# Fitting a minibinder to a Mesomycoplasma transcription termination factor

A surface that mixes hydrophobic side chains with lysines, arginines and glutamates poses a problem for any binder. Covering the hydrophobic groups excludes water, but it may also strip water from nearby charges, which then need new partners. This is the situation at a largely helical site on a transcription termination factor from Mesomycoplasma.

The target sequence, possibly one domain of the protein: MEQVKDNFKSNSNENRLTYRKMIISILYQFELENLIVNSEVVNKKFKLNQQEKETISFIEKRYTFFRASIIKFLEKKETTWRSTKPLIRAILIFGTFELLYITKEIVINEFVELTKIYTLEEKENDYKFVNAILQKVSELFETTEKKKTN

The starting minibinder, 93 residues long: MDAMEEIKEEFFELLEEIKEEYGEPVSDEVEELKKAFKSLFSDPFASSLFDNFDFENKSDFDYFEKISEEATKIIKKAQDLSSRLKELFKEKQ

None of these binders has been made or tested, and all structures and outcomes are computed. The binder meets the target through helix 1, helix 3 and a loop preceding helix 3. Each step changes the best design so far and is compared with it.

## The two helices and the loop

Step 1 changes glutamate 6 to aspartate, alanine 71 to leucine, threonine 72 to proline and glutamine 79 to alanine. Next to the starting design, this variant is predicted to bind far worse, and it is set aside. It has no reliable pose, so only the old contacts are known. Binder Ala71 only brushes the target's Thr64, but Glu6 hydrogen bonds to the target's backbone at Trp81 and Arg82, Thr72 to the target's Thr64, and Gln79 to the target's backbone at Asn34 and Ile36. Proline inside helix 3 is a plausible culprit because it interrupts helical hydrogen bonding, though no single change can be blamed.

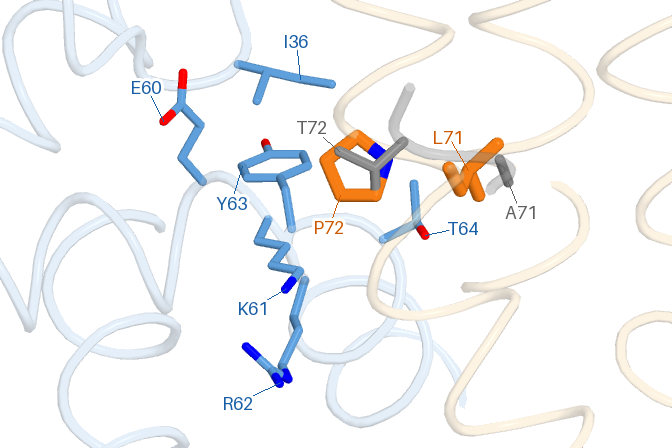
Threonine 72 to proline and alanine 71 to leucine, laid onto the earlier pose near the target's Ile36 and Glu60 to Thr64, with old side chains gray, new ones orange and target residues blue. Throughout, dashed lines are the polar contacts of just the one model drawn; only those that persist from model to model count as bonds in the text.

Step 2 changes phenylalanine 53 to methionine in the loop. Predicted binding comes out stronger than for the starting design, and the change is kept. Both side chains lie against the target's Ala68, Ser69, Lys72 and Leu140. Flexible methionine may let the loop settle more comfortably than a rigid ring does, and the backbone of binder Asn52 now hydrogen bonds to the target's Lys72.

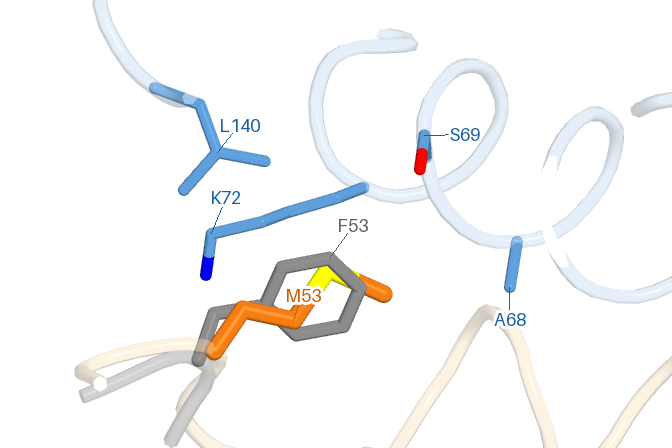
Phenylalanine 53 to methionine, with the target's Ala68, Ser69, Lys72 and Leu140.

Step 3 changes glutamate 10 to leucine in helix 1. The modelled complex appears far less stable than that of the best design so far, and glutamate stays. Glu10 forms salt bridges with the target's Arg67 and Arg82, whereas leucine only rests against Arg67. Binder Glu6 also loses contacts with the target's Trp81 and Arg82. In this setting, the lost charge pairing apparently goes uncompensated.

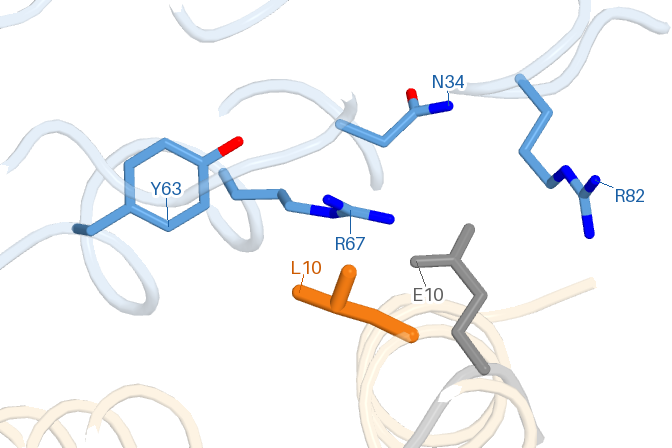
Glutamate 10 to leucine, with the target's Asn34, Tyr63, Arg67 and Arg82.

## Along helix 3

Step 4 changes serine 68 to threonine. The complex shows improved predicted binding, and threonine is carried forward. Either residue sits against the target's Thr64 and Phe65, so the added methyl group probably fills that space better. Binder Phe55 and Phe61 also gain contacts with the target's Leu140 and Phe141, respectively.

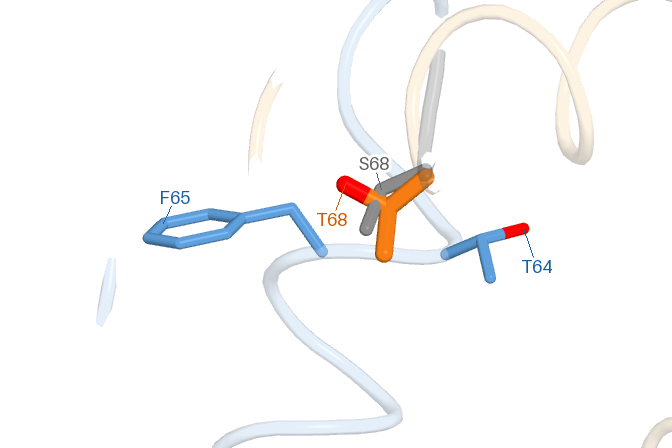
Serine 68 to threonine, with the target's Thr64 and Phe65.

Step 5 changes glutamine 79 to phenylalanine. This is predicted to be a strongly affinity-reducing change, and it is dropped. Glutamine lies on the target's Leu35 and hydrogen bonds to the backbone of its Ile36. The ring touches both residues but cannot make that bond. Hydrophobic side chains evidently do not guarantee that a target loop favors a hydrophobic partner, since its backbone is still polar.

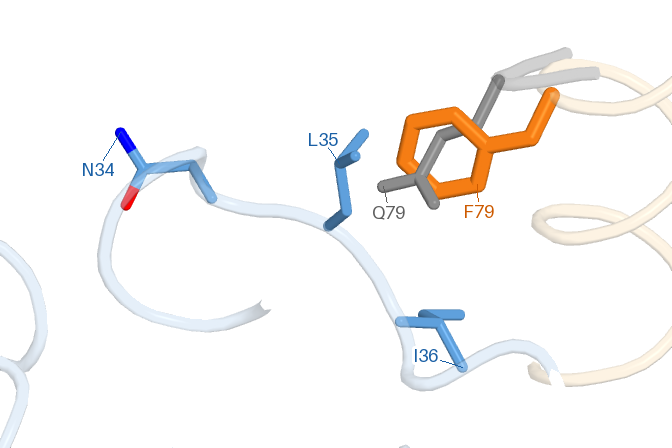
Glutamine 79 to phenylalanine, with the target's Asn34, Leu35 and Ile36.

Step 6 changes lysine 76 to valine. Predicted binding is impaired, so lysine stays. Lysine does two jobs here: its carbon chain lies on the target's Ile36, and its amino group forms a salt bridge with the target's Glu60. Valine does only the first, which likely accounts for the loss.

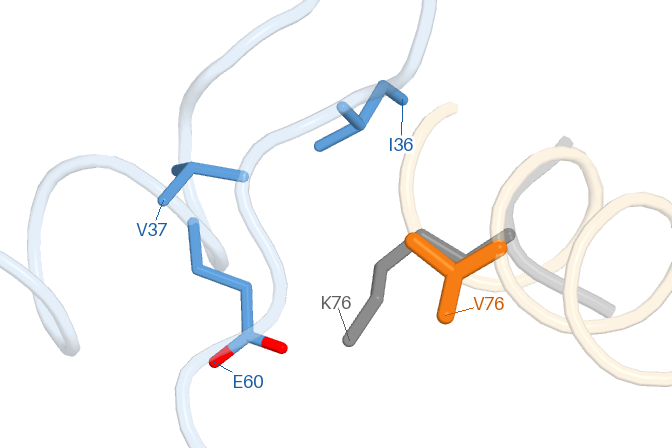
Lysine 76 to valine, with the target's Ile36, Val37 and Glu60.

Step 7 changes glutamate 69 to threonine. Next to the best design so far, the variant is predicted to bind about equally well, and it is not adopted. Glutamate rests against the target's Lys61, while the shorter threonine hardly reaches Lys61 or Arg62. That contact seems to contribute little.

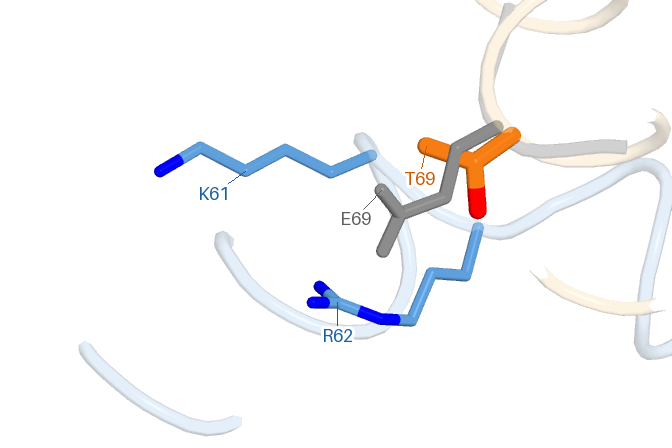
Glutamate 69 to threonine, with the target's Lys61 and Arg62.

Step 8 changes lysine 76 to aspartate. Computed binding comes out far weaker than for the best design so far, and lysine again stays. Aspartate gives up both the packing on the target's Ile36 and the salt bridge, and it places a negative charge near the target's Glu60. The comparison with valine suggests that repulsion and lost packing add to the cost of removing the attraction.

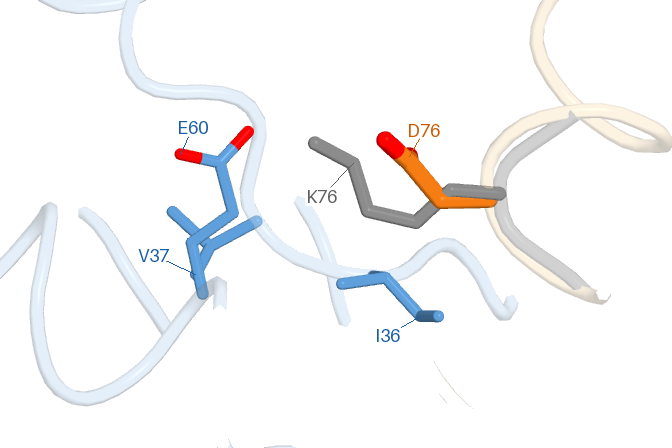
Lysine 76 to aspartate, with the target's Ile36, Val37 and Glu60.

## The loop and the charged positions

Step 9 changes glutamate 56 to lysine in the loop. The modelled complex appears more stable than that of the best design so far, and the change is kept. Both residues merely graze the target's Lys147, and elsewhere binder Ala71 comes to rest on the target's Thr64. These contacts offer no clear explanation for the gain.

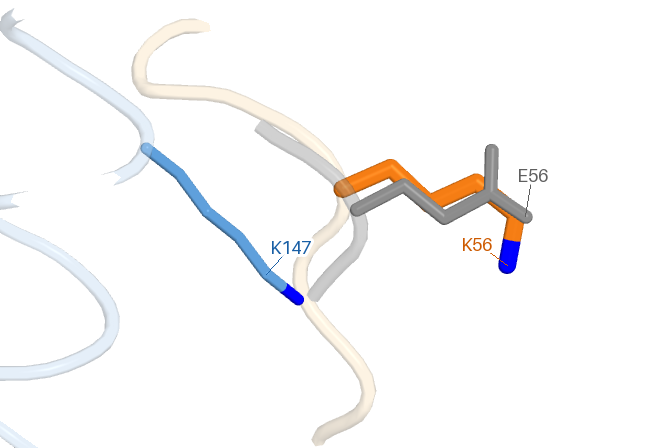
Glutamate 56 to lysine, with the target's Lys147.

Step 10 changes aspartate 2 to leucine, phenylalanine 61 to tyrosine, lysine 76 to glutamate and aspartate 80 to glutamate. The complex shows severely impaired predicted binding, and none is retained. Binder Leu2 removes a like charge near the target's Glu75, Tyr61 keeps the ring against the target's Phe65 and Thr144, and position 80 remains peripheral. Binder Glu76, however, replaces the salt bridge to the target's Glu60 with opposing negative charges. Step 8 makes this the leading suspect, although it is not isolated here.

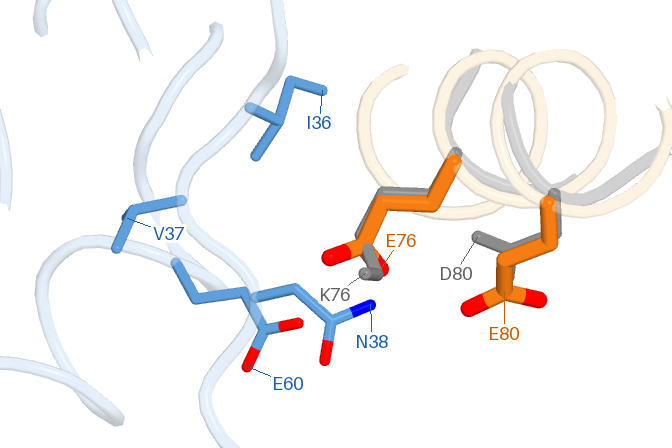
Lysine 76 to glutamate and aspartate 80 to glutamate, with the target's Ile36, Val37, Asn38 and Glu60.

Step 11 changes aspartate 2 to arginine, methionine 53 to arginine, lysine 56 to glutamine and glutamate 65 to phenylalanine. Together these are predicted to reduce affinity greatly, and all are discarded. Binder Arg2 and Gln56 scarcely contact the target, while the new ring at 65 lies on the target's Arg62 and Phe65. Binder Arg53 abandons methionine's packing on the target's Ala68, Ser69 and Lys72. A positive charge may be unwelcome beside that lysine, but the four effects cannot be separated.

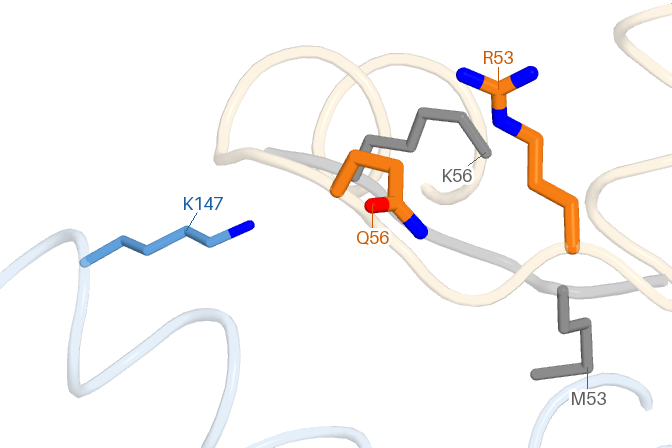
Methionine 53 to arginine and lysine 56 to glutamine near the target's Lys147, with the old binder laid onto the new pose.

## Helix 1 and the middle of helix 3

Step 12 changes alanine 3 to proline at the start of helix 1. Predicted binding is impaired, and the change is not adopted. Alanine touches the target's Ile71 and Glu75 and makes a backbone hydrogen bond to the latter. Proline, which has no backbone NH, loses that bond and lies on the target's Ile71 and Lys72. Binder Glu6 also loses a salt bridge to the target's Arg67. With these neighbors, the new packing seems insufficient repayment.

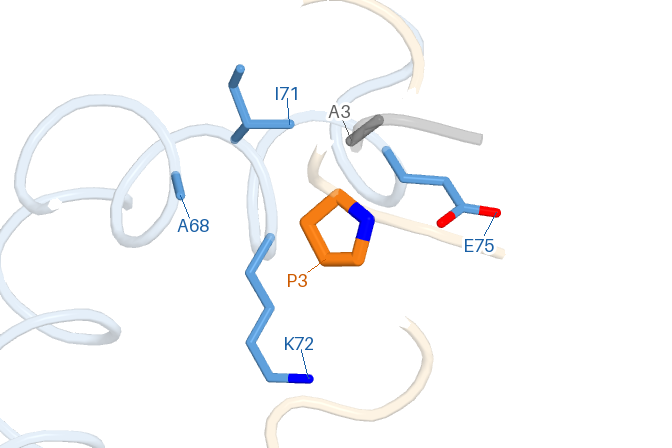
Alanine 3 to proline, with the target's Ala68, Ile71, Lys72 and Glu75.

Step 13 changes threonine 72 to asparagine. Next to the best design so far, the variant is expected to bind about equally well, so threonine remains. Both residues hydrogen bond to the side chain and backbone of the target's Thr64. Asparagine adds a bond to the backbone of the target's Glu60 but gives up packing on its Ile36 and Lys61, apparently an even trade.

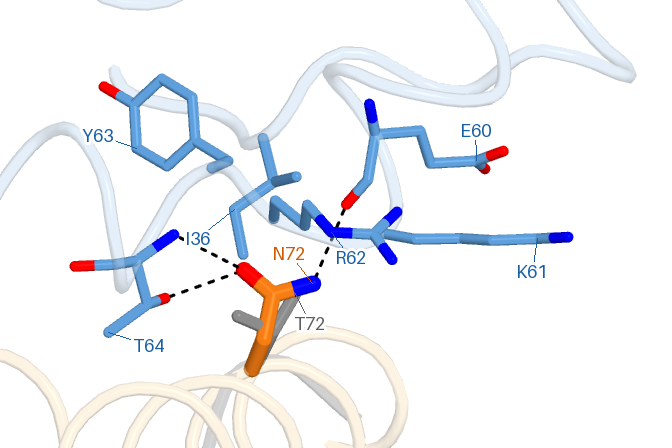
Threonine 72 to asparagine, with the target's Ile36 and Glu60 to Thr64.

Step 14 changes glutamate 65 to leucine. Predicted binding comes out weaker than for the best design so far, and glutamate stays. Both side chains lie on the target's Phe65, so the direct contacts do not explain the loss. Glutamate pairs with the target's Arg62 in some other models, including the starting one, so its charge may matter.

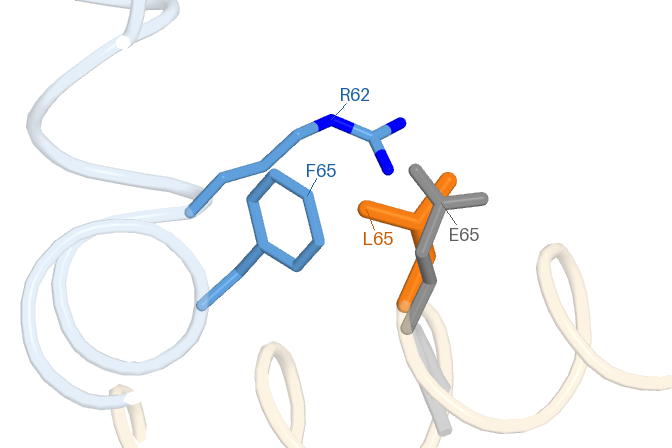
Glutamate 65 to leucine, with the target's Arg62 and Phe65.

Step 15 changes alanine 3 to proline, glutamate 10 to leucine, leucine 14 to glutamine and threonine 72 to asparagine. The modelled complex appears more stable than that of the best design so far, and all four are carried forward. Binder Pro3 now lies on the target's Ala68, Ile71 and Lys72. Binder Leu10 gives up glutamate's salt bridges but covers the target's Trp81 and Arg82, while binder Glu13 takes over the pairing with Arg82. Binder Gln14 grazes the target's Asn34, where leucine had no lasting contact. Binder Asn72 hydrogen bonds to the target's backbone at Glu60, Lys61 and Thr64.

Taken singly, Pro3 and Leu10 lowered predicted binding and Asn72 was neutral, while Gln14 was never tried alone. Helix 1 may seat differently when they come together, but the credit belongs to the combination.

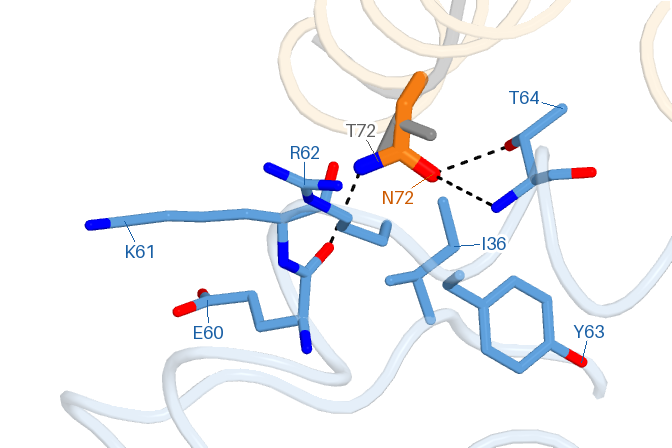
Threonine 72 to asparagine in the combined variant, with the target's Ile36 and Glu60 to Thr64.

## Around the target's Thr64

Step 16 changes asparagine 72 to serine. The complex shows greatly impaired predicted binding, and asparagine stays. Serine keeps the hydrogen bonds to the target's Thr64 but loses the packing on it and the bonds to the backbone of Glu60 and Lys61. It seems too small to supply either asparagine's reach or threonine's packing.

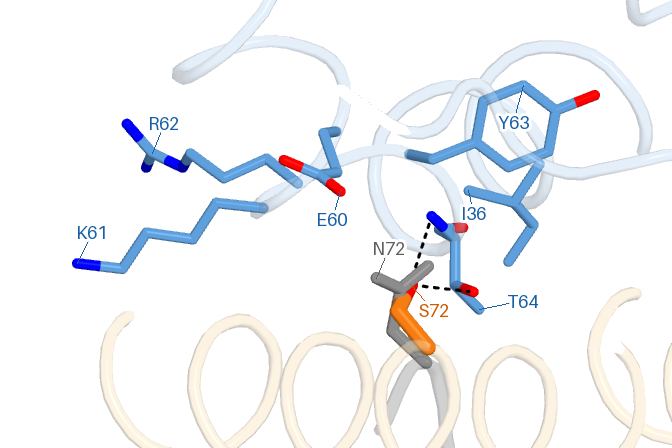
Asparagine 72 to serine, with the target's Ile36 and Glu60 to Thr64.

Step 17 changes threonine 68 to glutamate. This is predicted to be a strongly affinity-reducing change, and threonine stays. Glutamate still lies on the target's Thr64 and Phe65, and even adds a salt bridge to its Arg62 and a hydrogen bond to the Phe65 backbone. However, binder Ile7, Phe55 and Phe61 each lose some packing. Crowding, together with the cost of removing water from a carboxylate, may outweigh the new bonds.

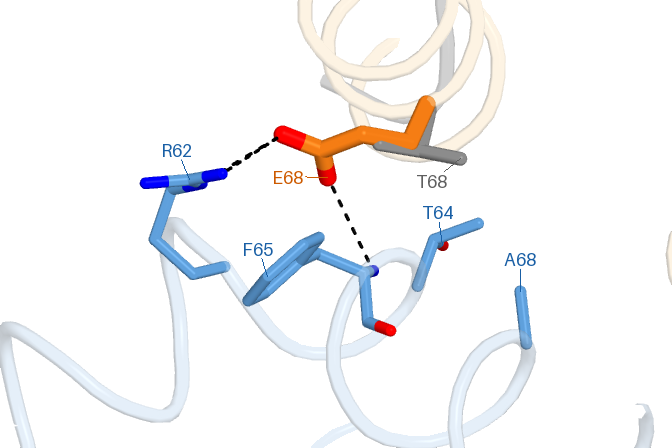
Threonine 68 to glutamate, with the target's Arg62, Thr64, Phe65 and Ala68.

Step 18 changes methionine 1 to phenylalanine, isoleucine 7 to leucine, phenylalanine 50 to leucine and asparagine 72 to glycine. Predicted binding is severely impaired, and all four are dropped. Binder Phe1 gains packing on the target's Glu75, but the other positions lose contact. Binder Leu7 keeps the target's Thr64 while losing Arg67, Ala68 and Ile71, and binder Leu50 leaves the target's Ala68 and Lys72. Glycine at 72 forfeits asparagine's hydrogen bonds. Any of these losses could contribute.

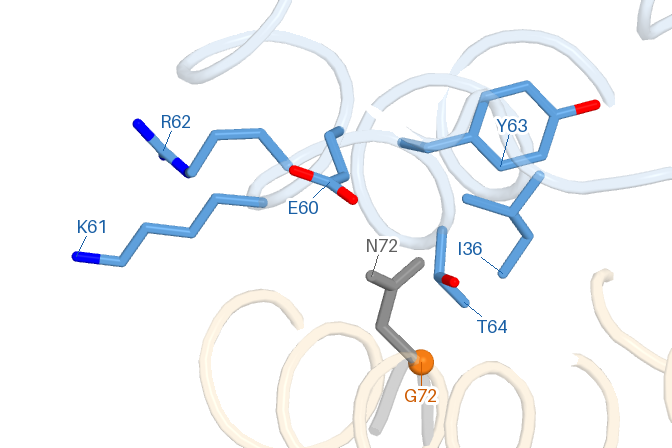
Asparagine 72 to glycine, with the target's Ile36 and Glu60 to Thr64.

## What this target wants from a binder

The best design overall comes from step 15 and is predicted to bind far better than the start, with a confidently modelled interface. It carries Pro3, Leu10, Gln14, Met53, Lys56, Thr68 and Asn72.

The final sequence: MDPMEEIKELFFEQLEEIKEEYGEPVSDEVEELKKAFKSLFSDPFASSLFDNMDFKNKSDFDYFEKITEEANKIIKKAQDLSSRLKELFKEKQ

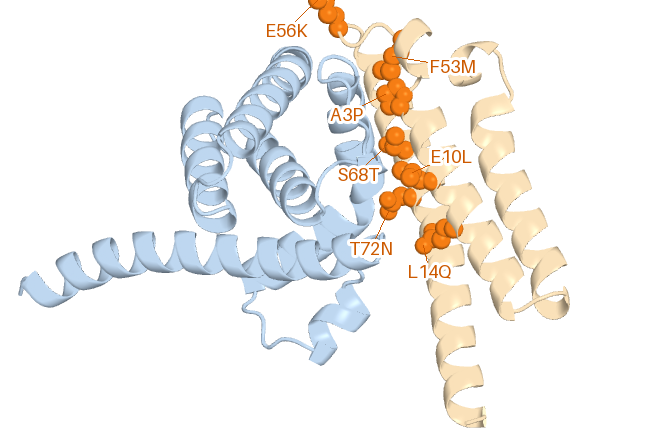
The whole final complex, with the target pale blue, the binder pale orange and side chains that differ from the start as orange spheres.

The predictions favor a binder anchored along helix 3. Position 68 suits a compact threonine against the target's Thr64 and Phe65. Position 72 needs a polar side chain large enough to do more than hydrogen bond to the target's Thr64, such as asparagine or, in the earlier background, threonine. Lysine at 76 pairs with the target's Glu60, glutamine at 79 bonds to the backbone of the target's Ile36, and glutamate is preferred over leucine at 65. Position 69 appears more tolerant.

Binder Ile7, Phe50, Phe55, Phe61 and Phe64 supply hydrophobic packing in the final model, although none was varied alone. The loop favors methionine at 53 and lysine at 56. In helix 1, proline at 3 and leucine at 10 are favored only within the combination that includes Gln14 and Asn72, where binder Glu13 pairs with the target's Arg82.

The predictions argue against an acid at binder position 68 or 76, serine at 72 and phenylalanine at 79. More generally, they discourage trading a salt bridge or a hydrogen bond to the target's backbone for hydrophobic contact unless neighboring residues make up the loss.